The target is the ribonuclease P protein component from Micrococcales.

Target sequence: MVVVQMRTHSMTDPGPTRVGFVVSKAVGDAVTRNRVKRILRHAVAARLSQIGEGQDIVIRALPSASHGVSTTGSRRLRAEVDTLLDRVCESSPSRPSPLVSR

Starting nanobody, numbered sequentially along the chain: QVQLQESGGGLVQAGGSLRLSCAASGTISSENLMGWYRQAPGKEREFVATIFSDRDITYADSVKGRFTISRDNAKNTVYLQMNSLKPEDTAVYYCAVLSDDPEHPNIARFYWGQGTQVTVSS

Co-folded model of the target and the binder:
Amino acid sequence: MVVVQMRTHSMTDPGPTRVGFVVSKAVGDAVTRNRVKRILRHAVAARLSQIGEGQDIVIRALPSASHGVSTTGSRRLRAEVDTLLDRVCESSPSRPSPLVSR
Amino acid sequence: QVQLQESGGGLVQAGGSLRLSCAASGTISSENLMGWYRQAPGKEREFVATIFSDRDITYADSVKGRFTISRDNAKNTVYLQMNSLKPEDTAVYYCAVLSDDPEHPNIARFYWGQGTQVTVSS
């Protein structure tokens, strides 16, 4: 239902983590797209401490994400996004240390 | 550019209550998510709660039933009512907002507050 990509900022362009939510019209009408985007936002917010600063993340909703408006579909969408975010954080390991925000 | 100002932290006895507030200023989208995170000494910052709307709230398991998040959209202010406080809740509490970029509405940025200390004594 979704694709997640994460890239670390270059040292010459520091800044806060940025998140791109790509939810095309193929997913559904405006109400459907807004609900899907909201689920994706919550998934990112729950993992902000693991993601940290200086990242670019793109989360792309595929057309099948339209099922995320039902109770069962929203749970499945969230579970998939959670799994993909955890995988992306694991495949880009950094030194284990507390996240410090300025 | 968004700035966050937390308030309401302090020292409280176990079993007591505190209410945290965080006001966001600057250019902020109506499509925003606000939340609370905390960092105890020697530990990683952890998620506490997020809110988009009264019907769209998420809590960490460790605070469910004790903490309540709410917001005032007119003031772009998020609150955290903390009841039945435990010494384990001792931490610096950070406010955060995920706000869409007005020029690029599919791109959102996280902004952090400076933090407010909460100390729960036994």

Every structure and outcome described here is a computer prediction, and none has been measured in a laboratory.

The first candidate, D100G/N106H, is predicted to weaken binding. In the starting CDR3, D100 forms a salt bridge with target R41, and the backbone of N106 hydrogen-bonds to that of target F21. The variant cannot be placed reliably on the target. Glycine removes the charge and may loosen the loop, but either substitution could be responsible, and the starting design remains the baseline.

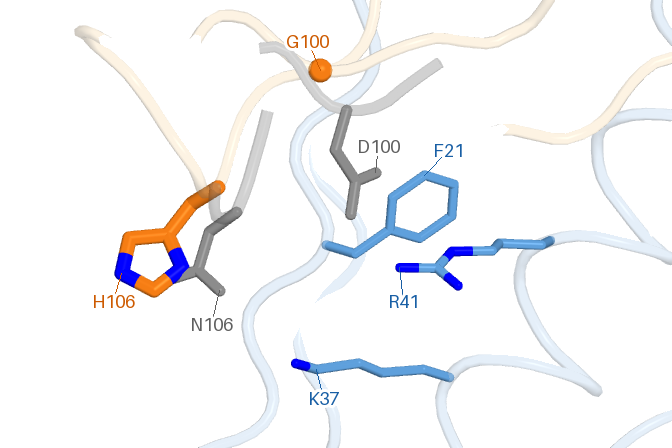
D100G/N106H near target F21, K37 and R41, with old side chains in gray, new ones in orange and target residues in blue. In every panel, a dashed line is a polar contact in that particular model; some don't hold up in repeat predictions, and the text doesn't count them.

With N106L alone, the modelled interface improves greatly. The leucine gives up the backbone bond to target F21 and only grazes V19, G20 and F21, so the benefit probably lies elsewhere. Binder I107 now rests against target R18, binder R109 moves away from that like-charged residue, and binder T58 gains a hydrogen bond to target H42. N106L is carried into the baseline.

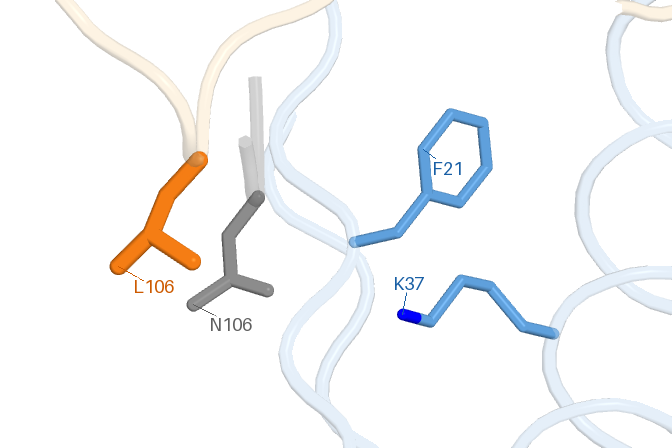
N106L with target F21 and K37.

A108T is expected to reduce affinity sharply. Binder A108 pairs backbone to backbone with target V19 and lies against F21, linking CDR3 to a target strand. With threonine, no dependable binding arrangement emerges. A branched side chain may be hard to accommodate in this version of the loop, though the contacts cannot establish that. The baseline is unchanged.

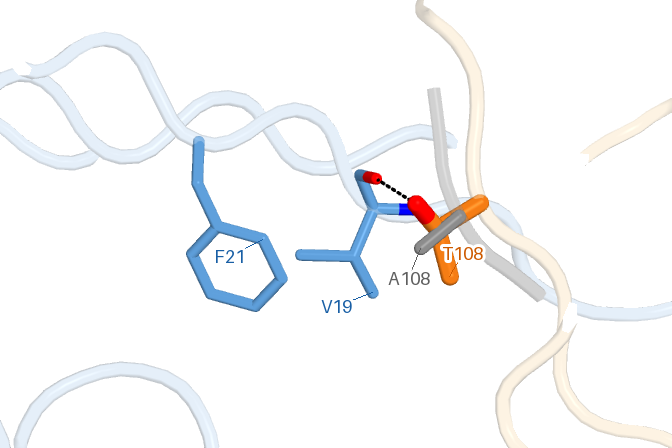
A108T beside target V19 and F21.

L33Y/T50S is predicted to weaken binding considerably. In CDR1, L33 sits against R41 and H42 of a target helix, while T50 in CDR2 hydrogen-bonds to the same histidine. Tyrosine adds bulk, and serine keeps a hydroxyl but loses a methyl group. The complex becomes uncertain, perhaps because the fit around the helix is disturbed, and the pair is dropped.

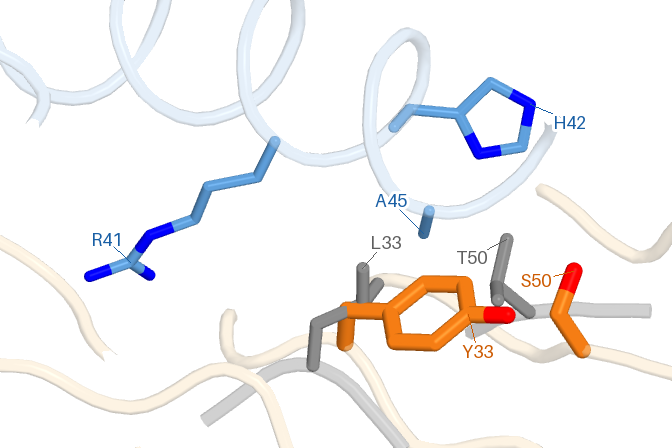
L33Y/T50S with target R41, H42 and A45.

For E31R/L33I, the modelled interface deteriorates severely, leaving no trustworthy placement. Binder E31 has a backbone hydrogen bond to target R41, so an arginine here brings positive charge close to positive charge. Isoleucine stays hydrophobic but branches nearer the backbone than L33, which could spoil the fit against target R41 and H42. Neither is kept.

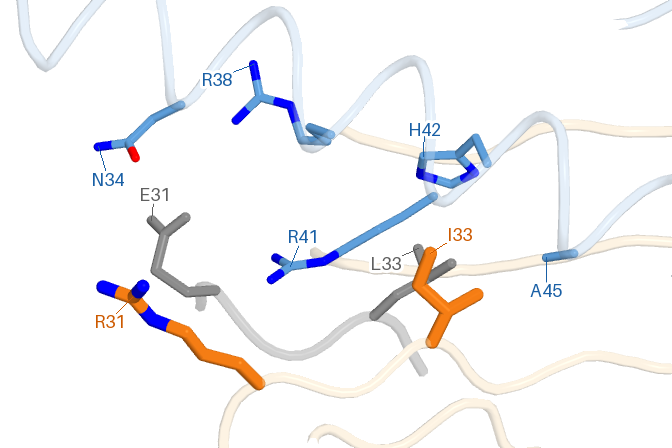
E31R/L33I among target N34, R38, R41, H42 and A45.

L33T/R109Y is expected to reduce affinity by a wide margin. The tyrosine lies against target P16 and R18, whereas R109 only brushed P16 and T17. The smaller threonine, however, loses leucine's contacts with target R41 and H42 and scarcely reaches A45. Binder T50 also loses its bond to H42, and binder F47 and F110 lose contacts with the helix. These losses seem to outweigh the gains, which include a salt bridge from binder D100 to target K37. The baseline stands.

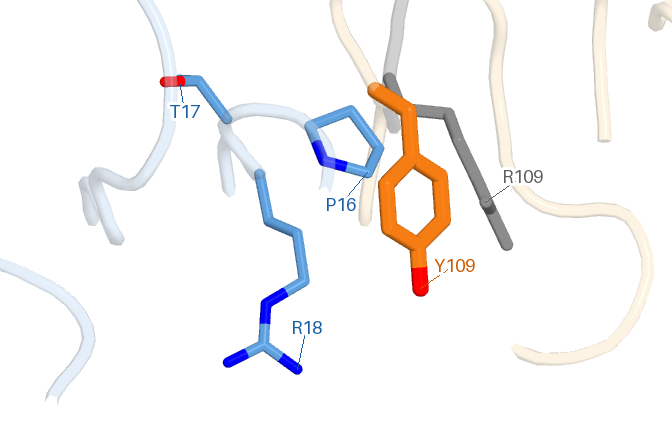
R109Y beside target P16, T17 and R18.

A large drop in affinity is also expected for L33E/A108M, which yields no credible complex. Glutamate might seem a good partner for target R41, but it replaces the nonpolar surface that L33 presents to R41 and H42. Methionine demands much more room than A108 beside target V19 and F21. Their effects cannot be separated, and both are discarded.

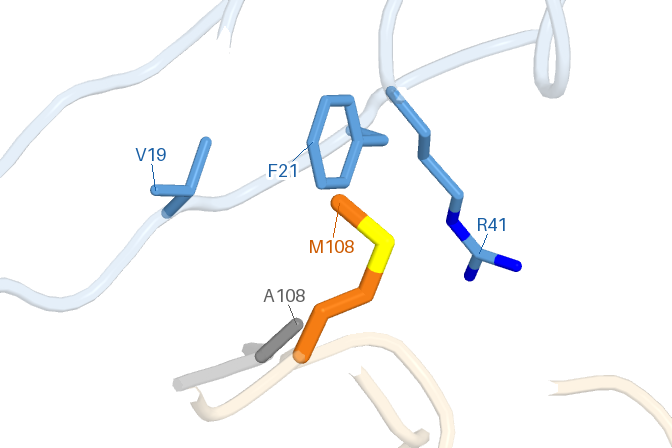
A108M with target V19, F21 and R41, the variant laid onto the earlier design's pose.

S30N/T50R is predicted to weaken binding markedly, and its position on the target is unresolved. Binder S30 makes only a glancing contact with target R38, whereas T50 hydrogen-bonds to H42. A long, positive arginine plausibly fits poorly in threonine's place on this arginine-rich surface, although S30N may contribute. The baseline is retained.

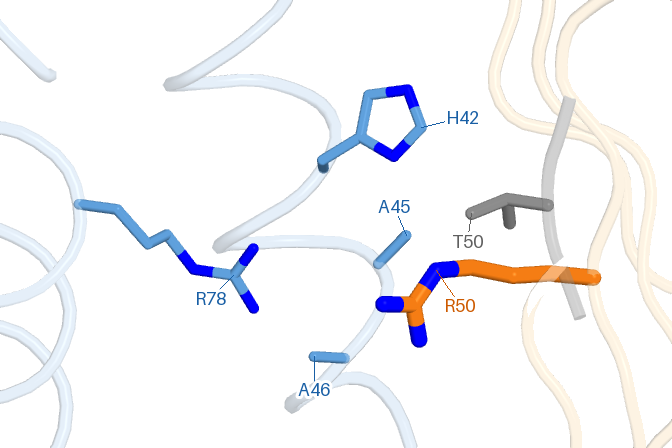
T50R near target H42, A45, A46 and R78.

With F52L, the modelled interface deteriorates steeply. The ring of binder F52 spreads across target R38, R41 and H42, offering a flat face to their side chains. Leucine covers less area, which may explain why no convincing complex forms in this background. The candidate is set aside.

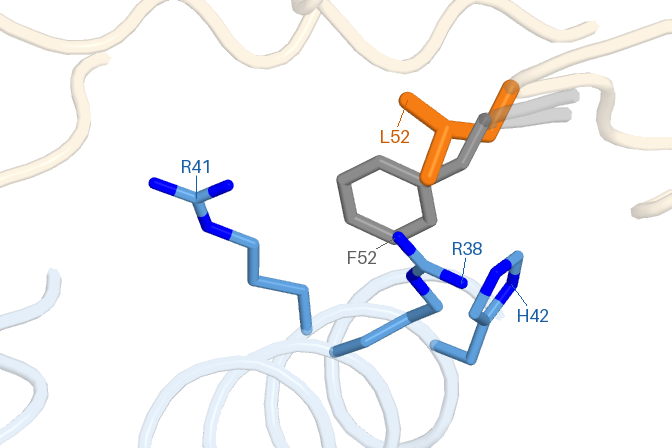
F52L against target R38, R41 and H42.

F52L/I107L is predicted to strengthen binding. Binder L52 contacts only target R38, but L107 reaches target V19 as well as the R18 that isoleucine touched. Binder H104 also settles against R18, while binder F110 loses contact with target V44. Since I107L is the only difference from the previous candidate, it accounts for the recovery, possibly by seating CDR3 better along the strand. Whether F52L adds anything is unknown. Both join the baseline.

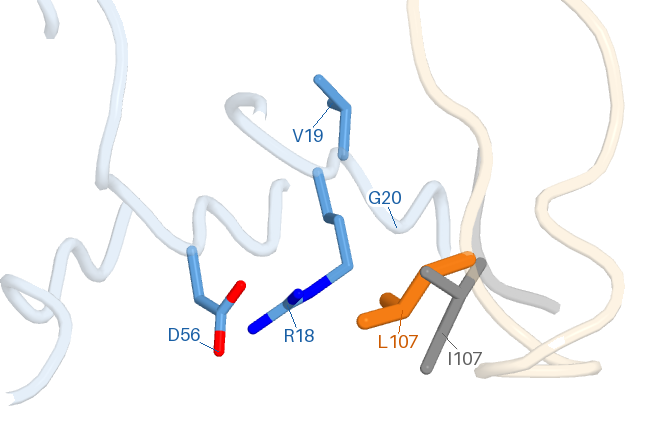
I107L with target R18, V19, G20 and D56.

T58Q/A108T is expected to enhance affinity. Where binder T58 hydrogen-bonded to target H42, the longer glutamine lies against that residue, bonds to its backbone and reaches target R78. Binder T108 keeps the backbone pairing with target V19 and adds a hydrogen bond from its hydroxyl to the V19 backbone. A108T was unfavorable by itself earlier, so its effect seems to depend on T58Q or on the leucines introduced since. The pair is carried forward.

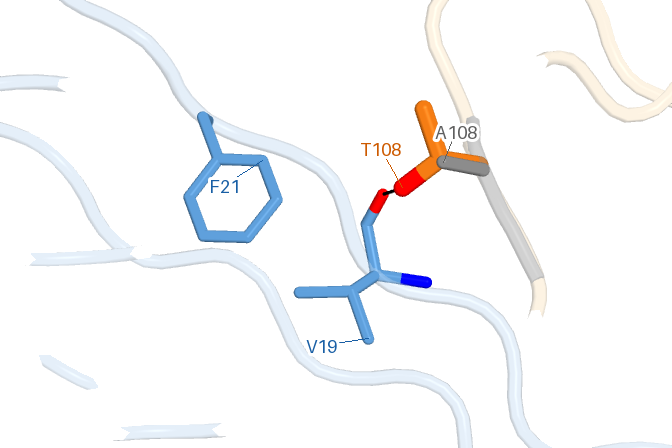
A108T next to target V19 and F21.

The modelled interface deteriorates substantially with D56N/T108I. Binder N56 preserves the hydrogen bonds to target H42 but, being neutral, loses aspartate's salt bridge to R38. Binder I108 retains the backbone pairing and touches target V19 and F21, yet has no hydroxyl to bond with. The salt bridge from binder E31 to target R41 disappears too. Added hydrophobic contact apparently cannot repay these polar losses, and the baseline holds.

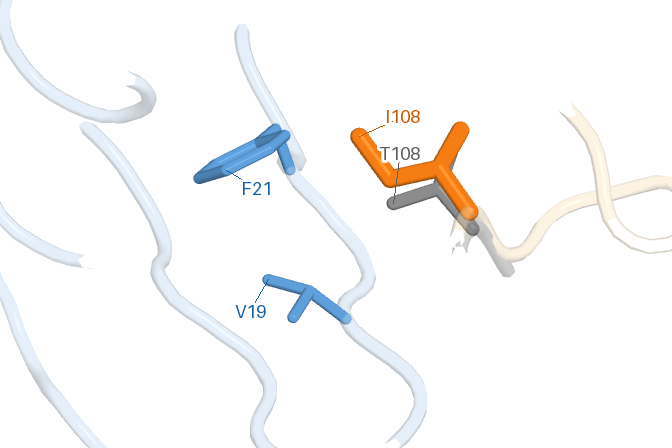
T108I beside target V19 and F21.

H104L/T108N is predicted to weaken binding. Binder H104 rests against target R18, whereas leucine finds no lasting partner. Binder N108 keeps the backbone pairing with target V19 but not threonine's side-chain bond, suggesting that polarity alone is insufficient without suitable geometry. Nanobody framework contacts with target L99 and S101 are also lost, and neither substitution is adopted.

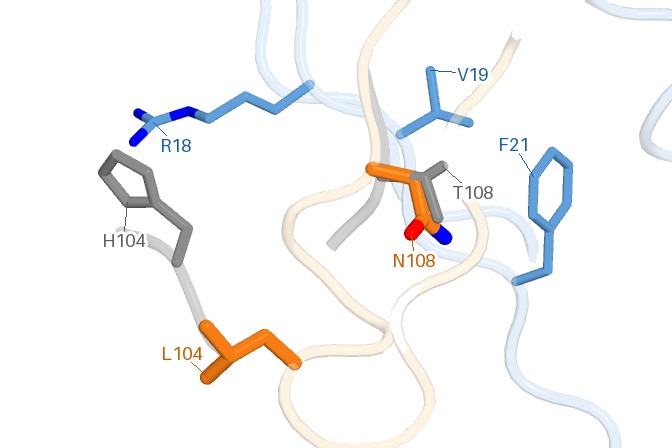
H104L/T108N with target R18, V19 and F21.

L33N/H104W is expected to reduce affinity greatly, and the nanobody has no well-defined placement. In the baseline, L33 fits against target R41, H42 and A45, a patch that polar asparagine probably suits less well. Tryptophan puts a much larger ring where binder H104 meets target R18. Either could be disruptive, so the baseline keeps both of its residues.

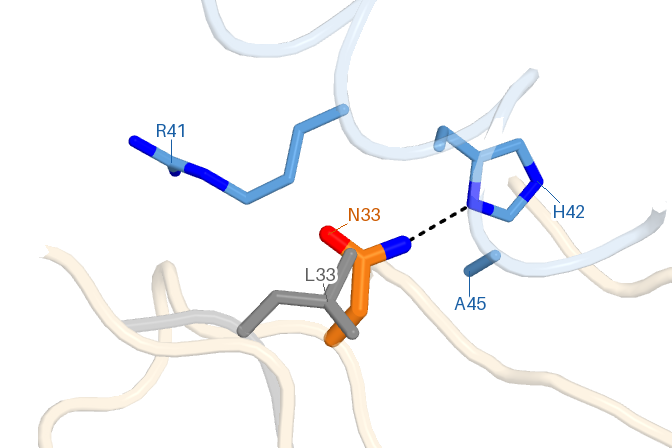
L33N facing target R41, H42 and A45.

L33S/T50Y likewise brings a large predicted weakening of binding, with no reliable complex. Serine would leave much of leucine's space against the target helix empty, while tyrosine is probably too long to reproduce the bond from binder T50 to target H42. Shrinking one side chain and enlarging the other does not appear to restore the fit. The pair is rejected.

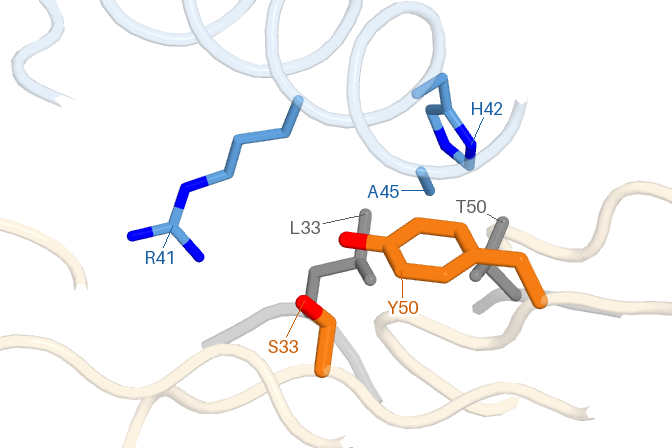
L33S/T50Y near target R41, H42 and A45.

With Q58V/F110M, the modelled interface deteriorates. Binder V58 still touches target H42 but cannot make glutamine's hydrogen bonds to it or to R78. Binder F110 covers target V44, A45 and L48; methionine keeps L48 and turns to T17, gaining contact and a backbone bond there. Despite some new contacts elsewhere, the salt bridge between binder E31 and target R41 is lost. The exchange seems to loosen the hold on the helix, and the baseline stays.

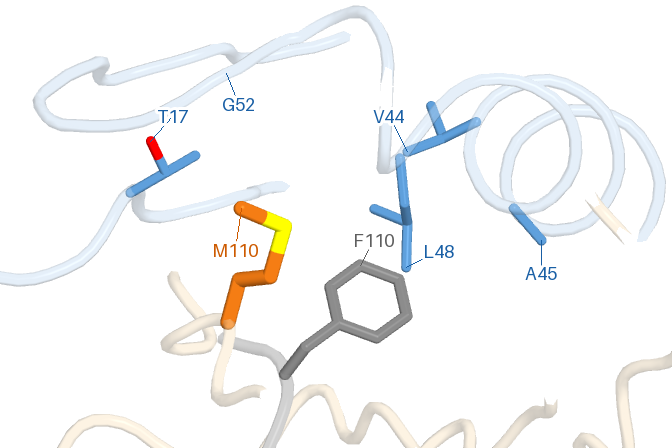
F110M among target T17, V44, A45, L48 and G52.

I51K/R109L is predicted to weaken binding strongly. Binder I51 hardly meets target H42, and lysine makes no persistent contact, while position 109 trades target P16 for R18. The whole nanobody shifts, and binder T50 and D56 lose hydrogen bonds to H42, although binder Q58 gains one. The local contacts do little to explain this, but I51 may help support CDR2 from within. Neither substitution is retained.

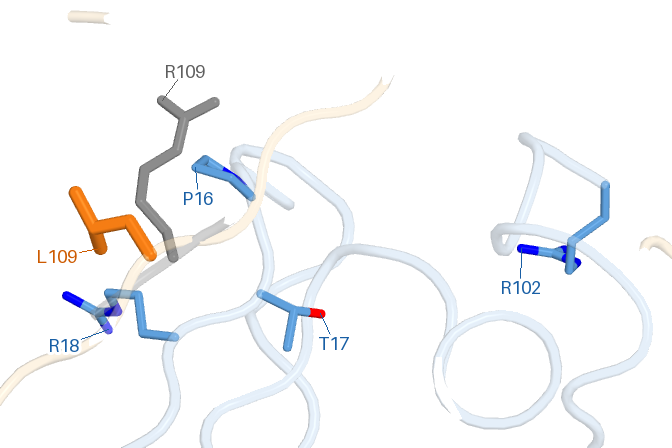
R109L with target P16, T17, R18 and R102.

L98I/L106D is expected to reduce affinity substantially. Binder L98 lies against both target F21 and R41, bridging strand and helix, whereas isoleucine only skims R41 and A45. Position 106 remains at the fringe of target G20, so its new charge finds no partner. Links from binder E31, R45 and D56 to target R41, S101 and H42, respectively, are also lost. Poorer filling at position 98 is a plausible but unisolated cause, and the baseline is unchanged.

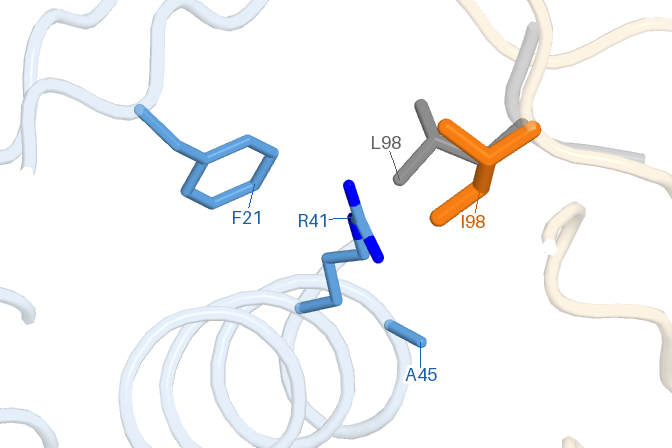
L98I beside target F21, R41 and A45.

The best design overall carries F52L/T58Q/N106L/I107L/A108T. Its complex is modelled with confidence, and it is predicted to bind far more strongly than the starting nanobody.

Final sequence: QVQLQESGGGLVQAGGSLRLSCAASGTISSENLMGWYRQAPGKEREFVATILSDRDIQYADSVKGRFTISRDNAKNTVYLQMNSLKPEDTAVYYCAVLSDDPEHPLLTRFYWGQGTQVTVSS

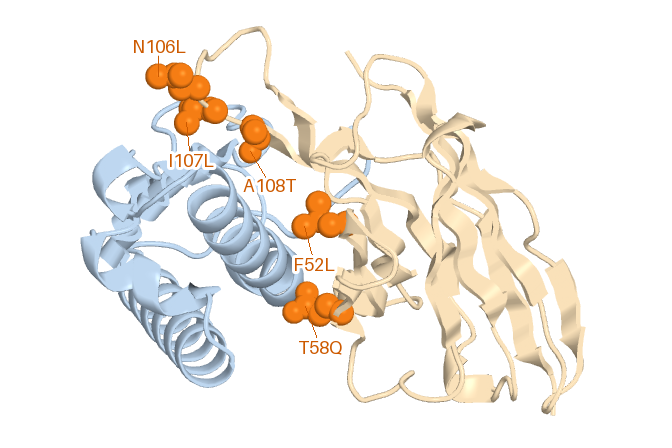
The whole final complex, with the target in pale blue, the binder in pale orange and side chains that differ from the start as orange spheres.

Against this target, the predictions favor a binder that holds the helical surface from R38 to L48 together with the strand from R18 to F21. Acidic side chains at binder positions 31 and 56 meet target R41 and R38. A small hydroxyl-bearing residue at 50 and a longer amide at 58 join D56 in hydrogen-bonding to target H42, with Q58 also reaching R78. Binder L33, L98 and F110 supply closely fitted nonpolar surface, and framework residues Y37, R45, F47 and W112 extend the interface over target A45 to S49 and L99 to S101.

Along the strand, the predictions favor leucines at binder positions 106 and 107, histidine at 104 against target R18, and threonine at 108 bonded to the V19 backbone. T108 and L52 are favored only in combination with other changes, since each is unfavorable when tried alone.

The predictions argue against replacing binder L33, adding bulk at 50, removing acidic partners of the target's arginines, or bringing positive charge near them. Those warnings come largely from paired substitutions, so they are firmer for the combinations than for any one residue. New hydrophobic contacts are not expected to help when they come at the cost of the salt bridges and hydrogen bonds around target R38, R41 and H42.